The target was a bacterial hemerythrin-like domain-containing protein: MSDPSQGLKEFFTLEHRQCDGKWAEVESAVGAGAADAVATSWSAFQSDLQKHLRMEEEVLFPAFEQATGMTEGGPTFVMRSEHEQMRGLLEQMGAAADGGEHEELIDLGDTLLMLIQQHNQKEEHMLYPMAEQALAADWTKIRERLAEY

The starting design was a 63-residue minibinder: NEEEEDSEEDRKEVKKLLKKLLRENLPEDVQTEESLEEMIDKFTVGISFKELRKTLKKLFANR

Modelled complex:
């Protein structure tokens, strides 16, 4: 049973905003020409986004699928597919970052942001509200598991 | 098979239920019919309307 504190939709929406902020730090470091800061901020962004994706894939999506009985052709199947597209871009961006190719990093990042923004809107407006309703009784336990990430 | 005959009804019911969900979760000033339709269209790309109909009906029945 949830109390009046942060619910499922707010939890994951905040995760999205934190990832957004981490990418803005990468953009700022590239704009400043600060090579050490680019490496550091890229590593932090990449790590934070991958953690967020794992929290969804390992905790949120399975719980939602179990509660709703949904199979392939449901929203979590599509979300997982979009996560794999993000990982493909992250791999290319990592190679660009490792090679010092900061213009390429930003160009790929602009593509990634467009994908993320469309993906996040579907989650924040539709999937998270559905999940919050479907998982209301389990949220406290789910929140504890998410804290382990 | 059966989904071909009921596809249009599934779409209609799914859109109805998703609009209800959106109206509950968005500020009123962004709830134009056009904006709701656009959000639904984007969300449903690649999703089975049959499966989504099932899930939405279960969620609303459990309210």
């Amino acid at each position: 049973m949830s109390d009046p504190s942060q619910g499922l939709k707010e939890f994951f929406t905040l995760e999205h905003r934190q990832c957004d902020g981490k990418w803005a730090e990468v953009e700022s470091a590239v704009g400043a020409g600060a090579a050490d800061a680019v490496a550091t901020s890229w590593s932090a962004f990449q790590s934070d986004l991958q953690k967020h994706l794992r929290m969804e894939e390992e905790v949120l999506f399975p719980a939602f699928e179990q509660a709703t009985g949904m199979t392939e052709g449901g929203p979590t199947f599509v979300m997982r597919s979009e996560h794999e597209q993000m990982r493909g871009l992250l791999e290319q961006m990592g190679a660009a970052a490792d090679g010092g190719e900061h213009e390429e990093l930003i160009d790929l990042g602009d593509t990634l942001l467009m994908l993320i923004q469309q993906h996040n809107q579907k989650e924040e407006h539709m999937l998270y509200p559905m999940a919050e309703q479907a998982l209301a009784a389990d949220w406290t336990k789910i929140r504890e598991r998410l804290a382990e990430y | 098979n059966e989904e071909e005959e009921d596809s249009e009804e599934d779409r209609k019911e799914v859109k109805k239920l998703l609009k209800k969900l959106l109206r509950e979760n968005l500020p009123e000033d962004v709830q134009t019919e056009e904006s709701l339709e656009e959000m639904i269209d984007k969300f449903t790309v690649g999703i089975s309307f049959k499966e989504l109909r099932k899930t939405l009906k279960k969620l609303f029945a459990n309210r």

The site combined a helical surface on the target, including His125, Met126, Pro129, Met130, Gln133 and Ala134, with a glycine-rich loop running from Gly69 to Gly74, just before Pro75. The binder laid several leucines against the helical surface, and its Phe43 bridged from there to the target's Pro75. Binder Ile47 and Ser48 met the loop, while binder Asn25 and Arg63 hydrogen-bonded to the target's Lys9 and Gln133, respectively.

Every structure and binding outcome here was computed, not measured. Each mutant was made from the best design so far, the working design, and compared with it.

## Mutant 1: L21I

L21I tightened the binder's predicted hold on the target. Both leucine and isoleucine, in the binder's first helix, rested against the target's Pro129 and Met130. Branching closer to the backbone may have suited this nonpolar patch, but the contacts did not explain the gain. The edit was kept.

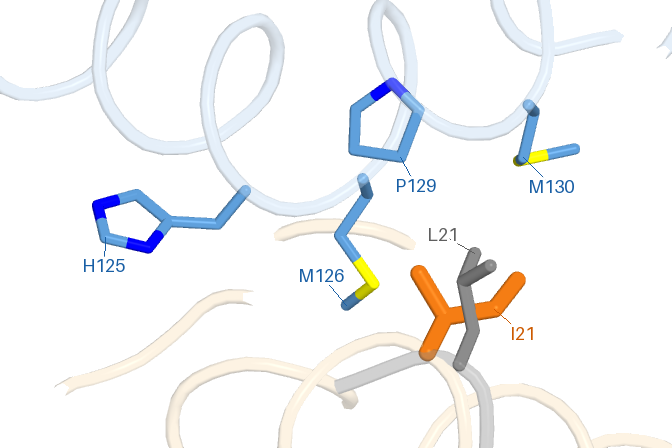
L21I, with the old side chain in gray, the new one in orange, and target His125, Met126, Pro129 and Met130 in blue. In every panel, a dashed line is a polar contact in that particular model; the description keeps to bonds found in a majority of the models.

## Mutant 2: Q31M

With Q31M, predicted binding worsened. Neither side chain at this binder loop position made lasting contact with the target, so the effect was probably indirect. Elsewhere, binder Ile21 and Arg63 lost their packing against target Met130 and Gln133, while binder Phe60 picked up both. The edit was dropped.

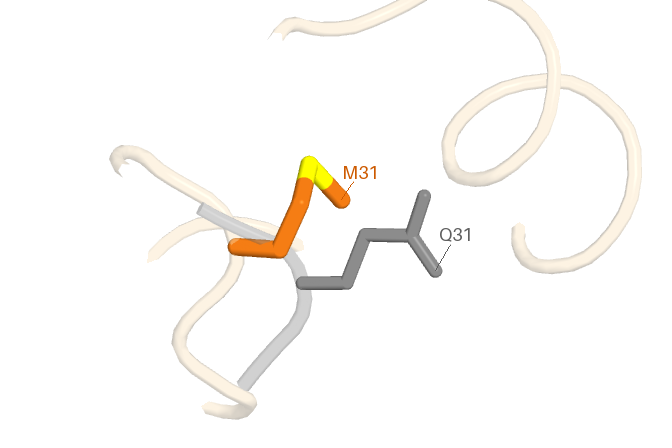
Q31M, with no target residue near enough to be drawn.

## Mutant 3: L59F

After L59F, the binder was expected to bind far less tightly. Leu59, in its third helix, had touched the target's Met130, Gln133 and Ala134. Phenylalanine kept the first two but lost Ala134, suggesting that a broad, flat ring could not settle where the smaller leucine did. Leucine stayed.

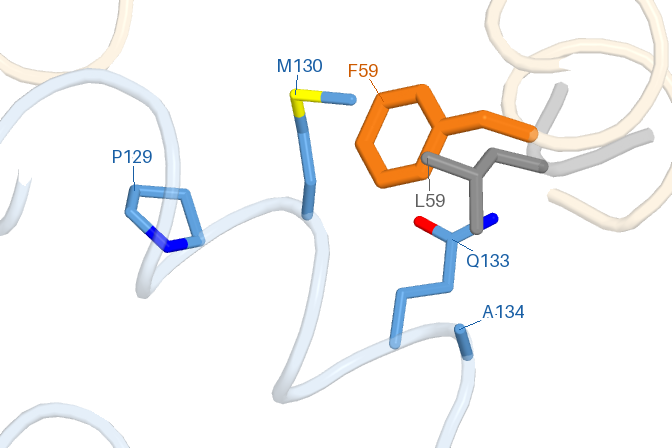
L59F beside target Pro129, Met130, Gln133 and Ala134.

## Mutant 4: I47V and L59F

Together, I47V and L59F loosened the modelled hold, and neither was kept. In the binder's loop, the shorter Val47 touched target Gly73 and Gly74 but no longer reached Pro75 or Val78. Binder Phe59 again missed target Ala134. The setback was smaller than with L59F alone, so valine was not necessarily harmful.

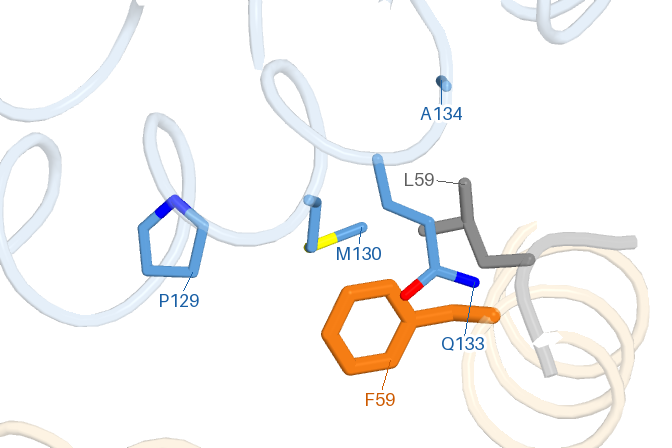
The L59F edit of this pair, with target Pro129, Met130, Gln133 and Ala134.

## Mutant 5: I21L and E51K

Computed binding worsened with I21L and E51K, so the working design stood. The restored binder Leu21 touched target Pro129 but not Met130. In the binder's third helix, Glu51 had only grazed target Met70 and Gly73, and lysine leaned on Met70. Undoing the earlier gain could account for the result, leaving the effect of the charge reversal unclear.

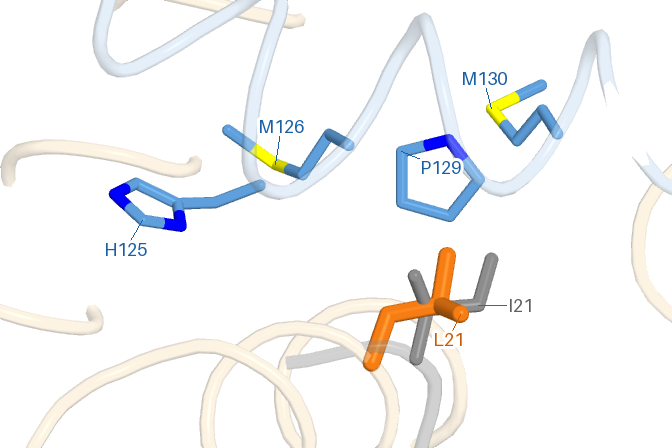
I21L near target His125, Met126, Pro129 and Met130.

## Mutant 6: Q31S and T55I

Following Q31S and T55I, the binder was predicted to bind more tightly. Its Ser31, like the glutamine before it, had no stable contact with the target. In its third helix, Ile55 kept threonine's contacts with target Thr68 and Met70 and added Pro75. Trading a hydroxyl for more hydrocarbon plausibly suited that largely nonpolar patch, though neither edit was tested alone. Both joined Ile21 in the working design.

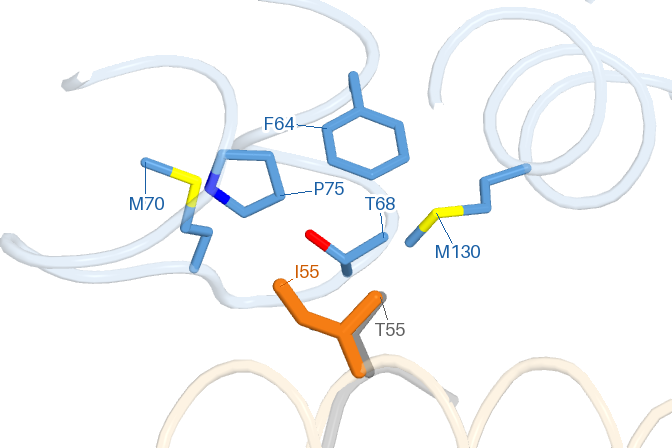
T55I among target Phe64, Thr68, Met70, Pro75 and Met130.

## Mutant 7: L52R

L52R left the predicted hold far looser and was discarded. Leu52, in the binder's third helix, had sat against target Pro75. The mutant could not be placed reliably on the target, so its contacts were unknown. A long, charged side chain was probably hard to accommodate in this nonpolar spot.

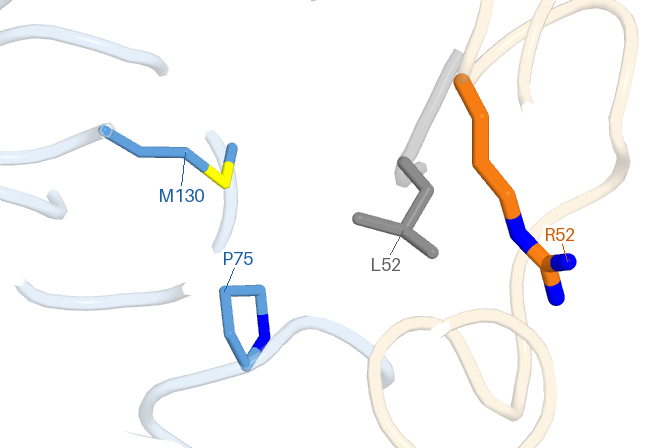
L52R with target Pro75 and Met130.

## Mutant 8: L26E and L59F

Modelled binding worsened sharply with L26E and L59F. Binder Leu26, in the loop after the first helix, had packed against target His125, and glutamate made a hydrogen bond to it instead. Binder Phe59 once more lacked the contact with target Ala134. Either loss of packing could have contributed, and both edits were dropped.

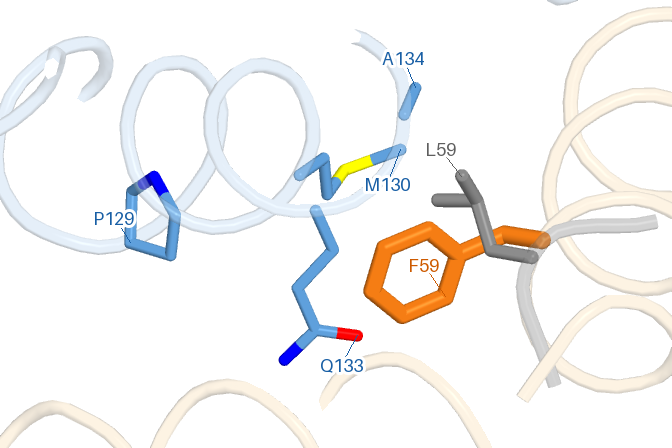
The L59F edit of this mutant, facing target Pro129, Met130, Gln133 and Ala134.

## Mutant 9: K42E

After K42E, the binder was expected to bind much less tightly. Lys42, in its second helix, had only brushed target Lys122. Glutamate formed a salt bridge with that lysine but also sat near the target's negatively charged Glu82. The binder shifted, its Ile47 losing target Pro75 and Val78, and its Ser48 losing a backbone hydrogen bond to target Gly73. Repulsion may have outweighed the new bridge. Lys42 stayed.

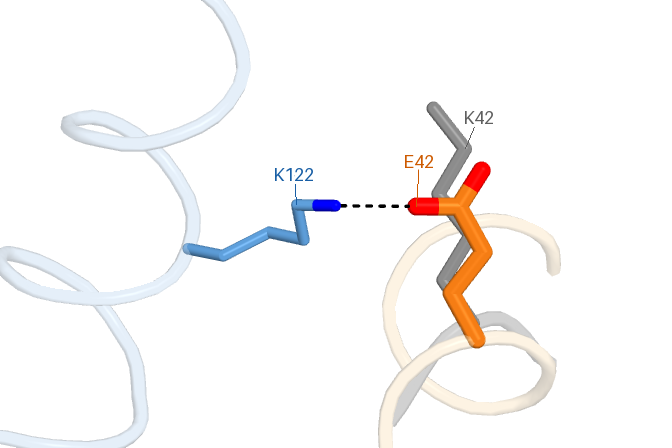
K42E beside target Lys122, with the old binder laid onto the new pose.

## Mutant 10: L22F and E51Q

L22F and E51Q left the computed hold much looser, and neither was carried forward. In the working design, Leu22 in the first helix lay against target His125 and Met126. Binder Glu51 by now nestled along the target's loop, with hydrogen bonds to Thr71. The mutant had no trustworthy bound arrangement, so crowding by the ring and disruption of those bonds both remained possible causes.

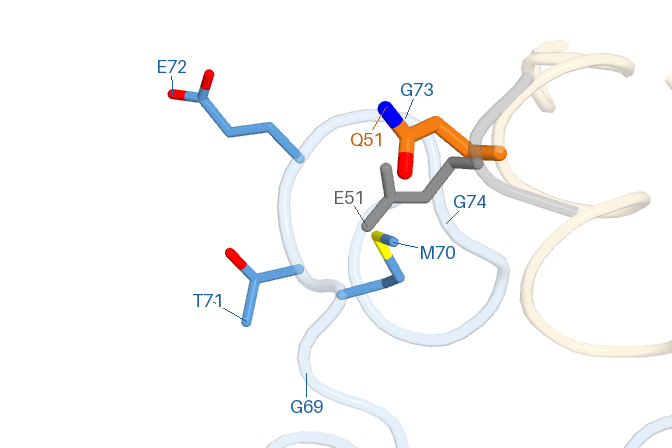
E51Q alongside the target loop from Gly69 to Gly74.

## Mutant 11: L22V

With L22V, predicted binding worsened greatly, and leucine was retained. Binder Val22 still touched target His125 and Met126, but binder Met39 now touched both too, and binder Glu51 lost a hydrogen bond to target Thr71. The shorter valine may have underfilled its space, prompting adjustments across the interface.

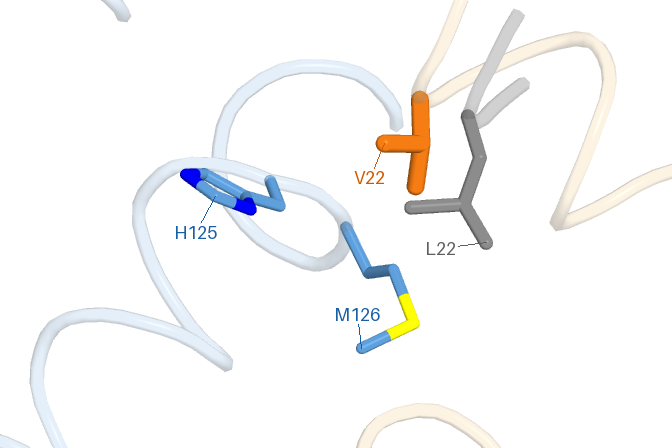
L22V against target His125 and Met126.

## Mutant 12: K42E and I47V

Following K42E and I47V, the binder was predicted to bind less tightly, and the pair was set aside. Its Glu42 again paired with target Lys122 while lying near Glu82, and its Val47 again fell short of target Pro75 and Val78. The drop was milder than with K42E alone, for reasons the contacts did not make clear.

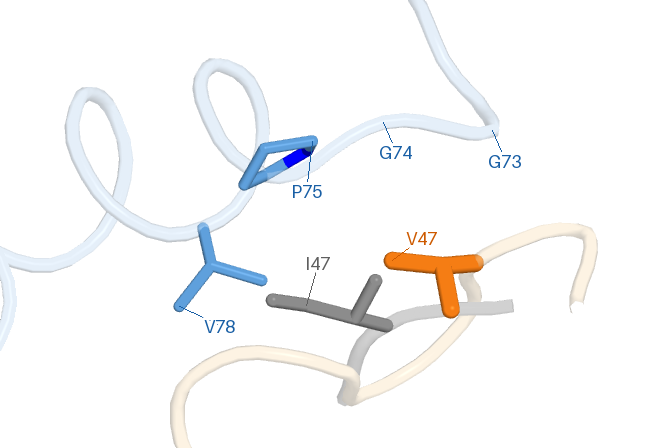
I47V with target Gly73, Gly74, Pro75 and Val78.

## Mutant 13: L59F

L59F, now on the working design carrying Ser31 and Ile55, left the modelled hold far looser. The ring gave up target Ala134 as before, and binder Ile55 and Lys58 lost target Pro75 and Thr68, respectively. The extra bulk may have disturbed the seating of the third helix. The edit was rejected.

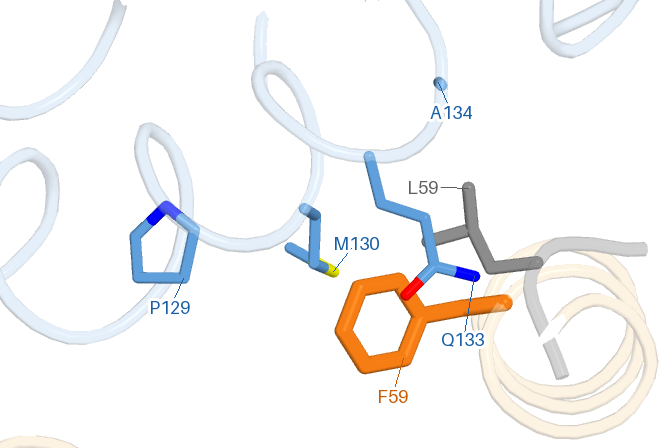
L59F next to target Pro129, Met130, Gln133 and Ala134.

## Mutant 14: K42E and L59F

Computed binding fell steeply with K42E and L59F, so neither was adopted. Binder Glu42 had the same mixed surroundings, attractive Lys122 and repulsive Glu82 on the target. Binder Phe59 gained target Pro129 but lost Ala134. Each edit had fared badly alone, and neither rescued the other.

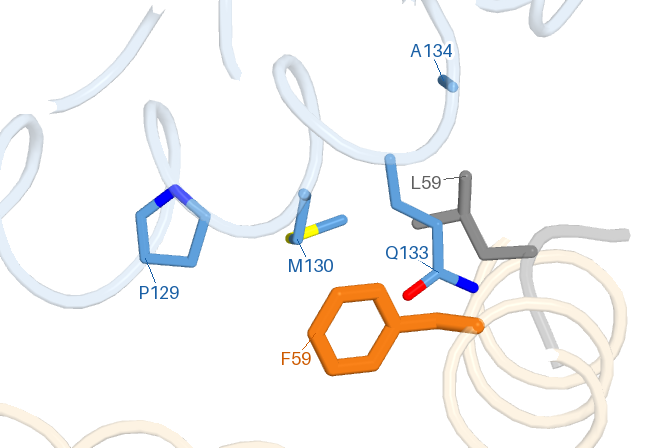
The L59F edit of this combination, near target Pro129, Met130, Gln133 and Ala134.

## Mutant 15: L26E

After L26E, the binder was expected to bind less tightly. Its Glu26 packed against target His125 just as leucine had, so the contacts offered little explanation. Partly shielding a charged group from water may have carried a cost that leucine avoided. Leu26 remained.

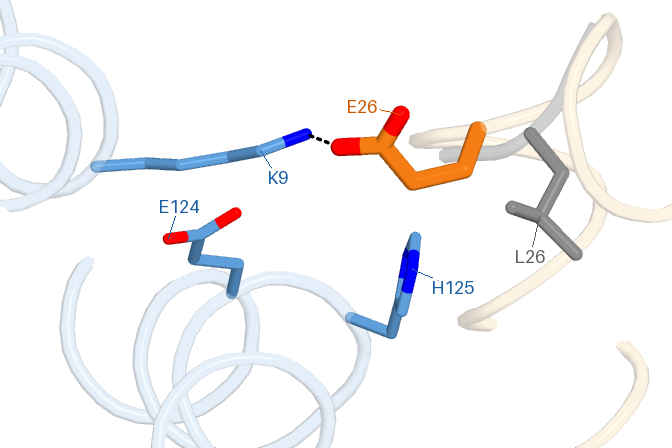
L26E near target Lys9, Glu124 and His125.

## Mutant 16: L26E and S48K

L26E and S48K loosened the predicted hold and were not kept. Binder Glu26 no longer stayed in contact with target His125. In the binder's loop, Lys48 preserved serine's packing and hydrogen bond with target Gly73, a bond made between backbones. Since L26E had been unfavorable alone, lysine could not be assigned the blame.

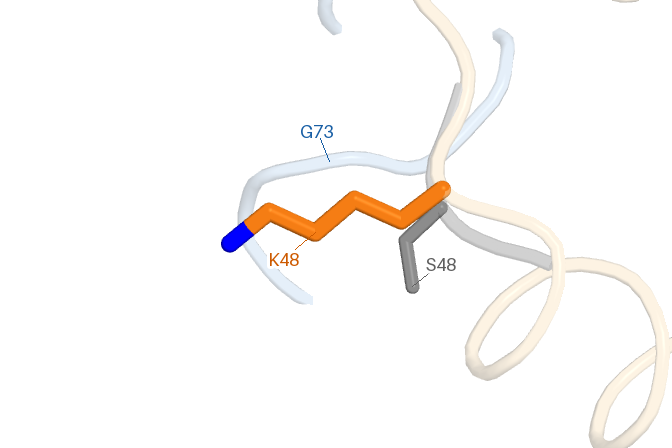
S48K beside target Gly73.

## The best design and what this target wants

Mutant 6 was the best overall, carrying L21I, Q31S and T55I. It was predicted to bind better than the starting design, with a confidently modelled interface.

Its sequence was: NEEEEDSEEDRKEVKKLLKKILRENLPEDVSTEESLEEMIDKFTVGISFKELRKILKKLFANR

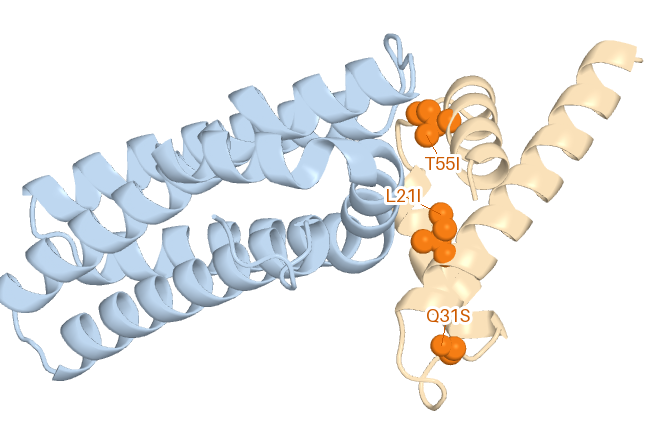
The final complex, with the target in pale blue, the binder in pale orange, and side chains that differ from the start as orange spheres.

The predictions favored medium-sized, nonpolar side chains on the binder. Against the target's helical surface, that meant Leu22 on His125 and Met126, Leu26 on His125, and Leu59 on Met130, Gln133 and Ala134. Around the target's Pro75, binder Phe43, Ile47, Leu52 and Ile55 formed a second nonpolar cluster, although Ile55 was only tested with Ser31. Isoleucine was also preferred to leucine at binder position 21, despite not being among the final design's steady contacts.

Hydrogen bonds framed this packing. Binder Asn25 met target Lys9, the backbone of binder Ser48 met target Gly73, binder Glu51 met target Thr71, and binder Arg63 met target Gln133. None of these binder residues was edited alone, so their individual importance remained open.

The predictions argued against phenylalanine at binder position 59, valine at 22, arginine at 52, glutamate at 26 and, away from the interface, methionine at 31. They also disfavored glutamate at 42, where a salt bridge to the target came with a like charge close by.